# A nanobody against small nuclear ribonucleoprotein E

The surface that this nanobody came to cover on small nuclear ribonucleoprotein E, from saccharomyceta, comprised one helix and the neighbouring strands and loops. No experimental measurements were used, so all structures and binding effects are computational predictions.

Target sequence: MTGRGGGGGGGRRVLLPPINMIFKLLQTNSTVSIWLYEQIAIRIEGKIRGFDEFMNLVIDDAIEVGQVTKTNETETRRPLGRILLKGDNVSLIQSLSG

Starting nanobody: QVQLVESGGGLVRTGGSLRLSCAASGSDLNVLMTKWYRQAPGLQREWIATILRSGRTFYASSVEGRFTGSRENEETVYLYLNNLEPEDTAVYYCEVLTFSKIEGYWGQGTQVTVSS

Modelled complex:
């Protein structure tokens, strides 16, 4: 796994290492973008409120974000409230602005 | 519907040890994680430890190496306080987060007093 620390500003983040990093995102109340396994049309944004060792995540203030693609010109955002994401559907967790 | 009871506090001398417990009870308890906090008089509440459902633990740097958390079962966790110092004097609280209600449940706290 290759990783790069992010500084100052939004950008692509590499896949975060295991549960210690998820704990840090929870502790800092960071907004994250969660990429879904084999689903590139949408991502989930929100704040991690809870998690377990299987990467099941409880996301607060969750938003479904439809991605801009060649065939989809407009980002869409749909509030979801508080959700549980099953860990086997999570491919990447990206800190936004942090 | 969920009740939390912290216990195990008391008065100890510097260098002493205590075992705190956090017991959750209620129907459909589905614990995600348990967190420990403490609050000394006049200070803000300080997070000190988190115990996941699996028993894996995380600690604040102020207590790492001296305090040890463990999970007995879904309802009960312990916090072992070792090498206590007067600065550890505080009311200790646990917060339980569940899969169904993630806003947390809190107990009334247990007093720990460390004398020199």
């Amino acid at each position: 796994m290759t990783g790069r620390g992010g500084g100052g500003g939004g950008g692509r983040r590499v896949l975060l290492p295991p549960i210690n990093m998820i704990f840090k995102l929870l502790q800092t109340n960071s907004t994250v973008s969660i990429w879904l396994y084999e689903q590139i049309a949408i991502r989930i944004e929100g704040k991690i409120r809870g998690f377990d060792e299987f990467m099941n995540l409880v996301i607060d203030d969750a938003i479904e974000v439809g991605q801009v693609t060649k065939t989809n010109e407009t980002e869409t955002r749909r509030p979801l409230g508080r959700i549980l994401l099953k860990g086997d559907n999570v491919s990447l967790i990206q800190s936004l602005s942090g | 519907q969920v009740q939390l009871v912290e216990s195990g506090g008391g008065l100890v001398r510097t260098g002493g040890s205590l075992r705190l417990s956090c017991a959750a009870s209620g129907s459909d308890l589905n614990v995600l994680m348990t967190k420990w906090y403490r609050q000394a008089p006049g200070l803000q509440r300080e997070w000190i430890a988190t115990i996941l459902r699996s028993g894996r633990t995380f600690y604040a740097s102020s207590v790492e190496g001296r305090f040890t958390g463990s999970r007995e079962n879904e309802e009960t966790v312990y916090l072992y306080l070792n090498n206590l110092e007067p600065e550890d004097t505080a009311v200790y609280y646990c917060e339980v987060l569940t899969f169904s209600k993630i806003e947390g449940y809190w107990g009334q706290g247990t007093q720990v007093t460390v004398s020199s």

Residues were numbered sequentially along each chain, without an antibody numbering scheme. Each step was compared with the parent sequence, meaning the best design up to that point. The starting nanobody could not be placed reliably on the target.

## The binder's CDR loops

Step 1 scored T50Y+L52Y. Verdict: a predicted loss. Two tyrosines added aromatic bulk to CDR2, but neither parent nor variant had a trustworthy binding geometry, so contacts could not explain the result.

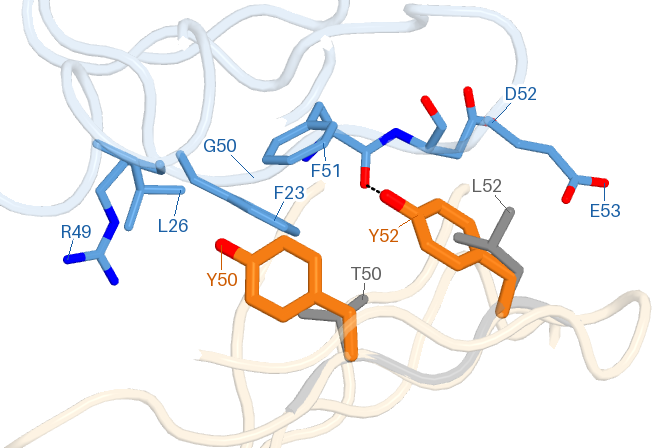
T50Y+L52Y overlaid near target Phe23, Leu26 and Arg49 to Glu53, with old side chains gray, new ones orange and target residues blue. In every panel, a dashed line is a polar contact in that particular model; only those that persist from model to model count as bonds in the text.

With E103R introduced in step 2, predicted affinity fell. The substitution reversed a CDR3 charge from negative to positive, and the binder's position remained uncertain.

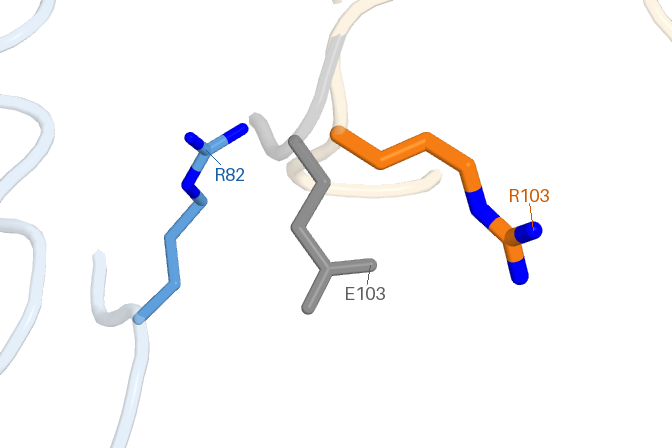
E103R overlaid beside target Arg82.

As far as binding the target went, F58L in step 3 was predicted to be detrimental. It replaced a CDR2 aromatic ring with a smaller aliphatic group, again without yielding a dependable complex.

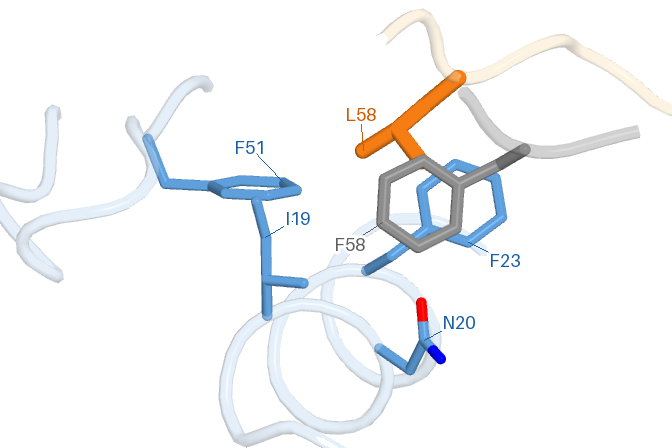
F58L with target Ile19, Asn20, Phe23 and Phe51.

Step 4 scored L52A. Verdict: a computed loss. Trimming this CDR2 leucine to a methyl group removed hydrophobic surface, though no particular contact could be blamed.

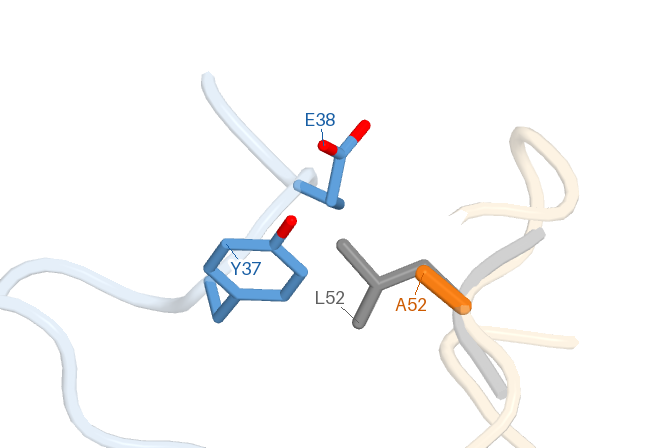
L52A overlaid near target Tyr37 and Glu38.

With L32Y introduced in step 5, modelled affinity dropped. The larger, more polar CDR1 side chain left the binding mode unresolved.

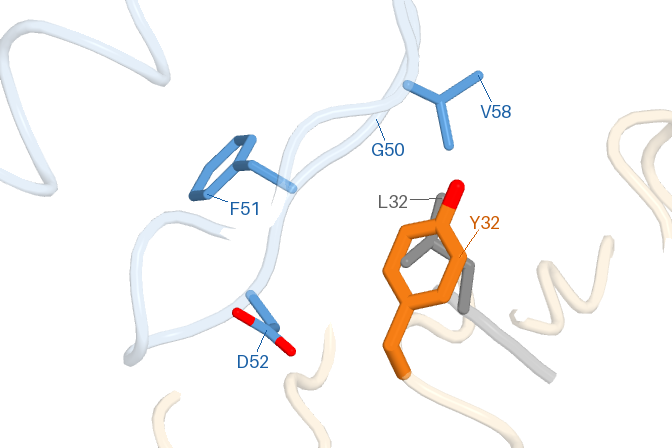
L32Y with target Gly50, Phe51, Asp52 and Val58.

For target binding, L32F in step 6 was predicted to be unfavorable. Since both rings fared worse than leucine, tyrosine's hydroxyl was probably not the sole problem, but no reliable structure could confirm this. The starting design remained the parent sequence.

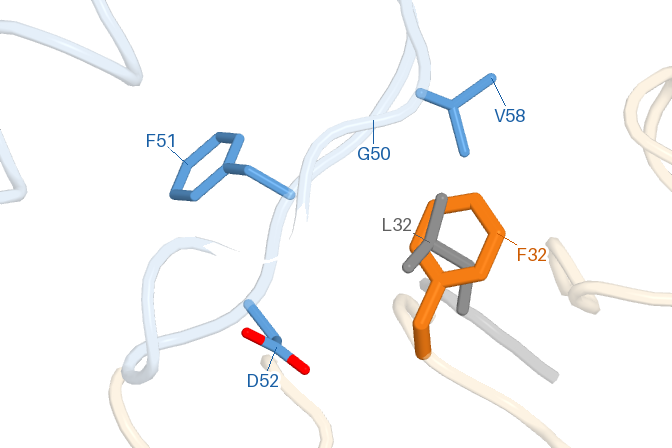
L32F with target Gly50, Phe51, Asp52 and Val58.

Step 7 scored F99E. Verdict: a large predicted gain, and the substitution was carried forward. A well-defined complex appeared for the first time, in which CDR3 Glu99 formed a salt bridge with target Lys86 and lay against target Leu84. The charge pair, unavailable to phenylalanine, plausibly helped fix the orientation despite the like charge of target Asp52 nearby.

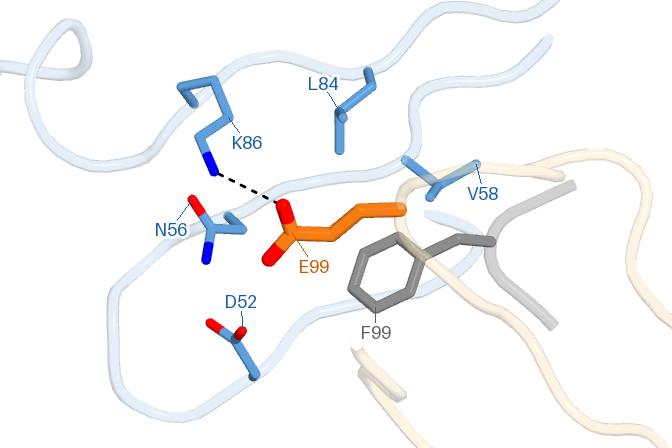
F99E among target Asp52, Asn56, Val58, Leu84 and Lys86.

## The target's Arg49 to Glu53 stretch and adjacent helix

With M33Y introduced in step 8, predicted affinity fell sharply. CDR1 Met33 had rested on target Gly50 and Phe51, whereas the variant could no longer be placed with confidence. A flexible methionine can fit closely over a strand at a glycine, and a rigid ring may have been too bulky there.

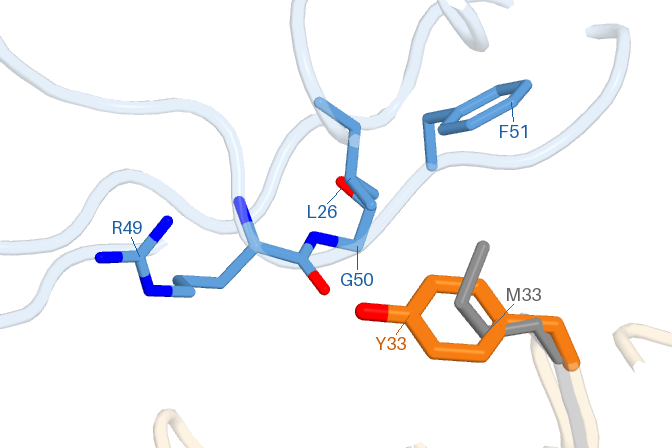
M33Y overlaid near target Leu26, Arg49, Gly50 and Phe51.

In step 9, S54H+K101D was predicted to benefit binding, and both substitutions entered the parent sequence. CDR2 His54 kept the packing and backbone hydrogen bond that serine had made with target Glu53, but gave up a second hydrogen bond. CDR3 position 101 had no persistent contact before or after.

Elsewhere, binder Arg53 gained a backbone hydrogen bond to target Glu53, binder Leu52 reached target Asp52, and binder Met33 exchanged target Phe51 for Leu26. The gain may have reflected this resettling, but could not be assigned to either substitution.

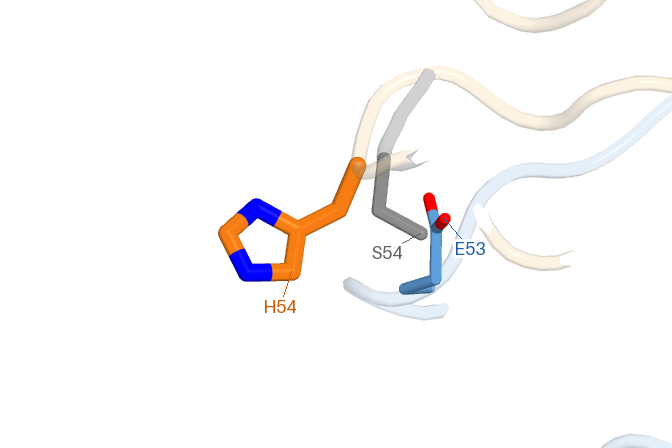
S54H beside target Glu53.

Step 10 scored L32Y+E103W. Verdict: a large predicted loss, with no dependable complex. Binder Leu32 had packed against target Phe51, Asp52 and Asn56, while binder Glu103 had made a backbone hydrogen bond to target Arg49 and a salt bridge with target Arg82. Tyrosine may have crowded the first site, and tryptophan could not supply the charge for the second.

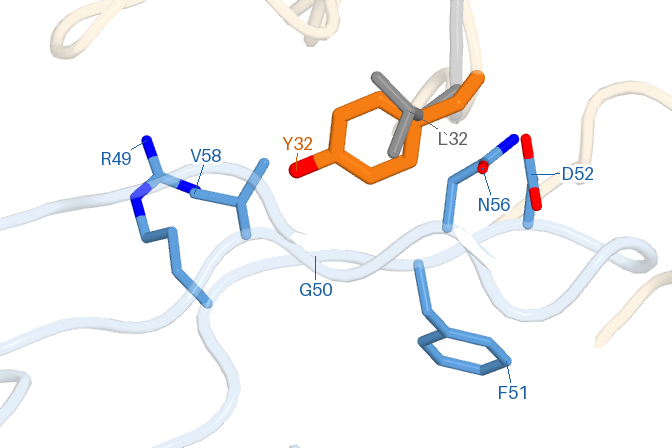
L32Y overlaid near target Arg49 to Asp52, Asn56 and Val58.

With K35V+L52F+F58V introduced in step 11, computed affinity dropped steeply and the binding mode became uncertain. Binder Lys35 had only grazed target Leu26, but binder Leu52 had covered target Phe51 to Glu53, and binder Phe58 had lain on the target helix at Ile19, Asn20 and Phe23. Enlarging one packing residue while shrinking the other probably spoiled the fit, although the individual effects were not separated.

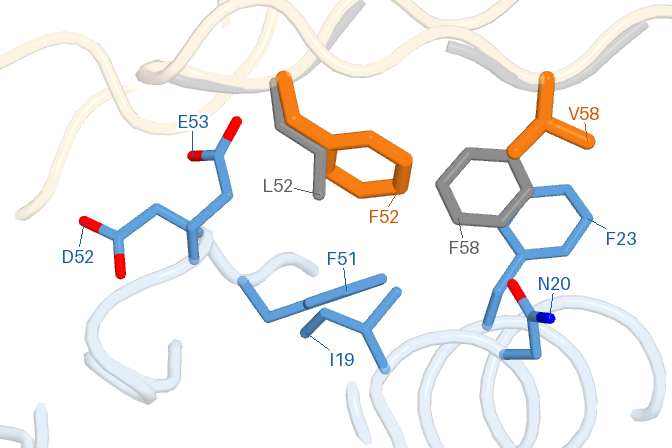
F58V and L52F overlaid near target Ile19, Asn20, Phe23 and Phe51 to Glu53.

As for binding, L52E+F58L+L97S in step 12 was predicted to be strongly detrimental, leaving no reliable placement. It altered the same two CDR2 residues along with CDR3 Leu97, which had packed on target Arg49, Gly50 and Val58. Glutamate would have faced the acidic target Asp52 and Glu53, and the two smaller side chains offered less hydrophobic cover. Any of these could have contributed.

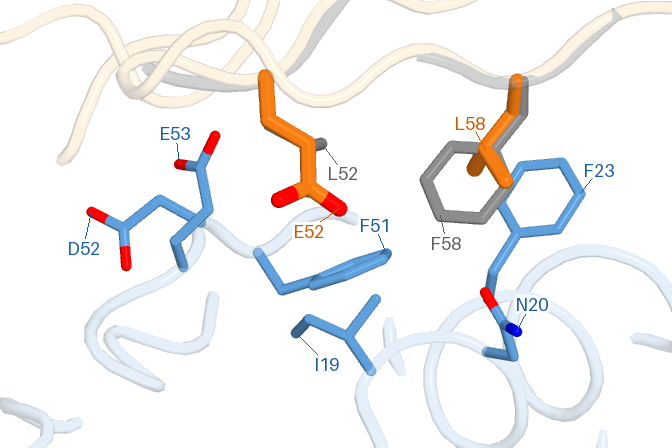
L52E and F58L overlaid near target Ile19, Asn20, Phe23 and Phe51 to Glu53.

## The target's arginines and Asp52–Glu53 edge

Step 13 scored G104D. Verdict: a predicted gain, retained in the parent sequence. CDR3 Gly104 had made only glancing contact with target Arg49, whereas aspartate formed salt bridges with both Arg49 and Arg82. As the only substitution, it gave good grounds to infer that this basic patch favored an acidic partner.

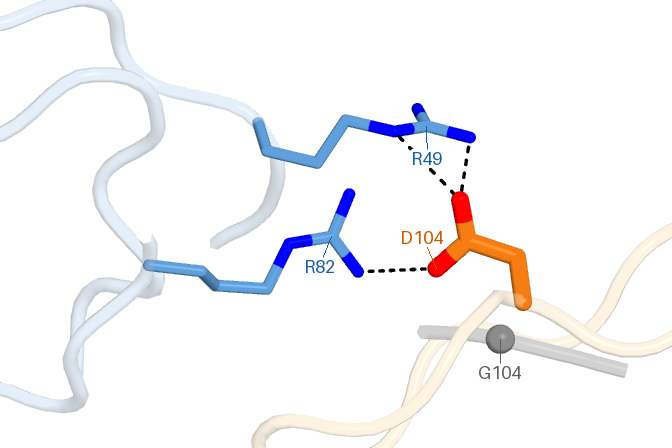
G104D with target Arg49 and Arg82.

With L52V+R53L introduced in step 14, predicted affinity fell heavily. The shorter Val52 still touched target Phe51 and Asp52 but no longer reached Glu53. Binder Leu53 kept arginine's packing on target Asp52, without its salt bridge to that residue or its backbone hydrogen bond to Glu53.

Binder His54 and Arg56 also lost their backbone hydrogen bonds to target Glu53. The CDR2 network seemed to have loosened as a whole, and the easing of the like-charge contact between binder Glu99 and target Asp52 did not make up for it.

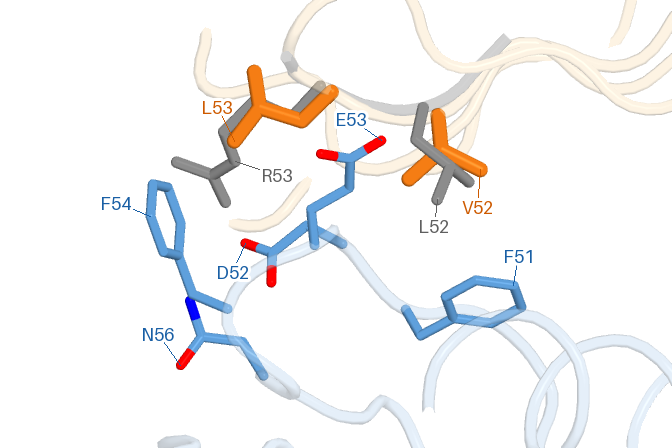
L52V+R53L with target Phe51 to Phe54 and Asn56.

In step 15, L32I+G55H was predicted to be roughly neutral for binding and was not kept. Binder Ile32 preserved leucine's packing on target Phe51 and Asp52 but lost Asn56 and Val58. CDR2 His55 retained glycine's backbone hydrogen bond to target Glu53, and binder Arg53 gained contact with target Phe54. Small losses and gains may have cancelled.

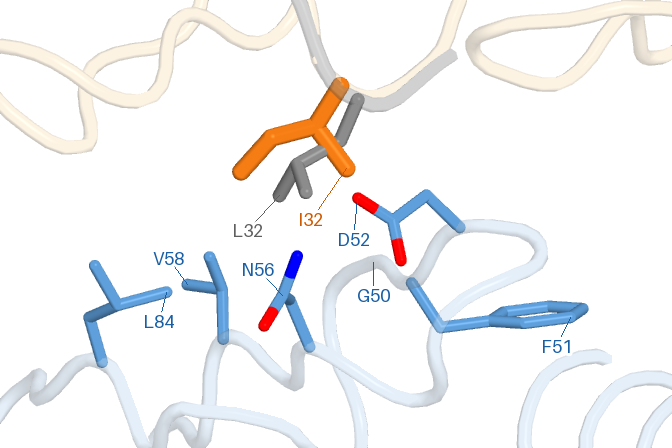
L32I with target Gly50 to Asp52, Asn56, Val58 and Leu84.

Step 16 scored L32M+R53S+I102E. Verdict: a large computed loss, with the complex no longer well defined. The substitutions changed binder Leu32's hydrophobic shape, removed the charge that paired binder Arg53 with target Asp52, and put an acid at CDR3 position 102, where isoleucine had a backbone hydrogen bond to target Arg82. The missing salt bridge was a plausible cause, as in step 14, but was never tested alone.

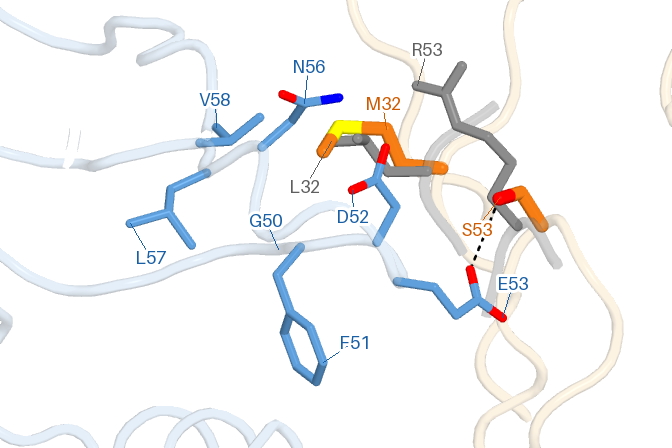
L32M and R53S with target Gly50 to Glu53 and Asn56 to Val58.

## The target's Val58 and Phe51 surfaces

With N30D+T98N+I102V introduced in step 17, predicted affinity rose, and all three were carried forward. Binder Val102 kept the backbone hydrogen bond to target Arg82 and added packing on Val58 and Arg82, perhaps because the smaller side chain could settle closer. CDR1 position 30 had no lasting contact in either form, and CDR3 Asn98 lost threonine's faint touch on target Val58. Only Val102 gained contacts, but its contribution was not isolated.

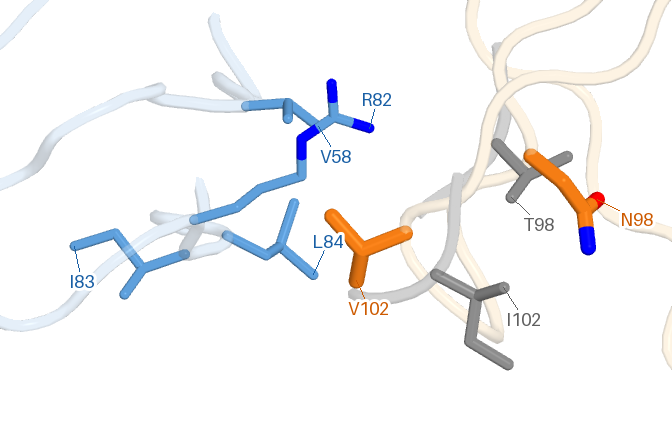
I102V and T98N overlaid near target Val58, Arg82, Ile83 and Leu84.

For target binding, L32R+L52F+G55L in step 18 was predicted to be highly unfavorable. Binder Arg32 traded leucine's packing on target Gly50 and Phe51 for packing and a salt bridge with Asp52. Binder Phe52 touched target Phe23 and Phe51, while binder Leu55 took over Leu52's former partners, Ile19 and Phe51 to Glu53.

Binder Arg53 lost its salt bridge to target Asp52, and binder positions 53, 54 and 55 all lost their backbone hydrogen bonds to target Glu53. The new contacts apparently could not replace that network.

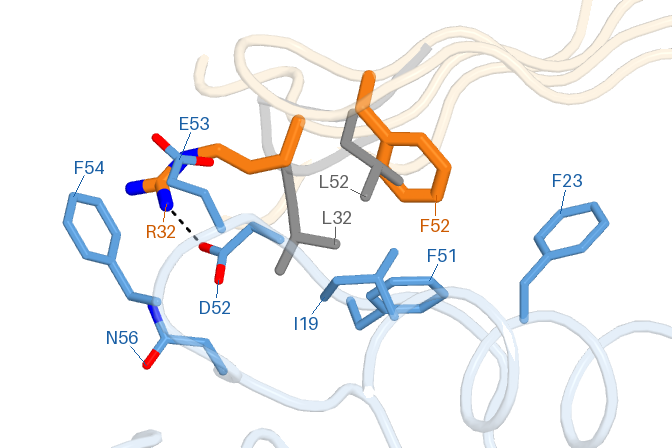
L32R and L52F with target Ile19, Phe23, Phe51 to Phe54 and Asn56.

Step 19 scored L52Y. Verdict: a large predicted loss. Binder Leu52 had fitted against target Ile19 and Phe51 to Glu53, and tyrosine alone was enough to make the placement unreliable. Since smaller, aromatic and acidic replacements all appeared in losing variants, this site probably favored leucine's particular size and nonpolar shape.

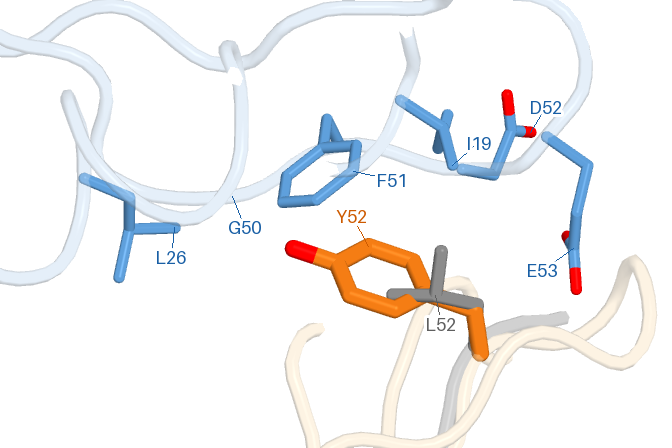
L52Y overlaid near target Ile19, Leu26 and Gly50 to Glu53.

## What the target wants from a binder

The best design overall came from step 17 and carried N30D+S54H+T98N+F99E+K101D+I102V+G104D. It had a confidently modelled interface and was predicted to bind far better than the start.

Final nanobody: QVQLVESGGGLVRTGGSLRLSCAASGSDLDVLMTKWYRQAPGLQREWIATILRHGRTFYASSVEGRFTGSRENEETVYLYLNNLEPEDTAVYYCEVLNESDVEDYWGQGTQVTVSS

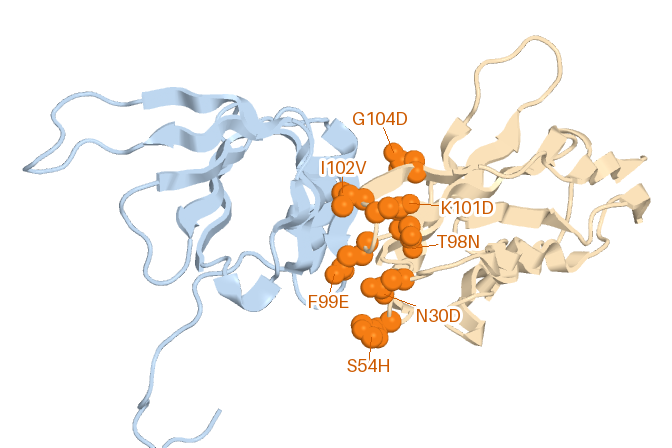
The whole final complex, with the target pale blue, the binder pale orange and side chains that differ from the start as orange spheres.

The predictions favored acidic CDR3 side chains facing the target's basic residues: Glu99 for Lys86, and Asp104 for Arg49 and Arg82. Both were supported by single substitutions, and binder Glu95 also paired with target Arg49. The target's acidic edge suited the opposite charge, with binder Arg53 pairing with Asp52 and binder residues 53 to 56 making backbone hydrogen bonds to Glu53.

Between these polar anchors, the models favored medium-sized nonpolar side chains. Binder Leu32, Met33, Leu52, Leu97 and Val102 together covered target Ile19, Leu26, Gly50, Phe51 and Val58. Aromatic residues sat at the helix, where binder Phe58 and framework Trp47 met target Phe23.

The predictions argued against aromatic rings at binder positions 32, 33 and 52, against shrinking Leu52 or Phe58, and against reversing the charge at 103. Removing binder Arg53 also appeared costly, though only in combinations. Above all, they favored keeping the CDR2 hydrogen bonds to target Glu53, whose loss accompanied large predicted setbacks even when new contacts formed nearby.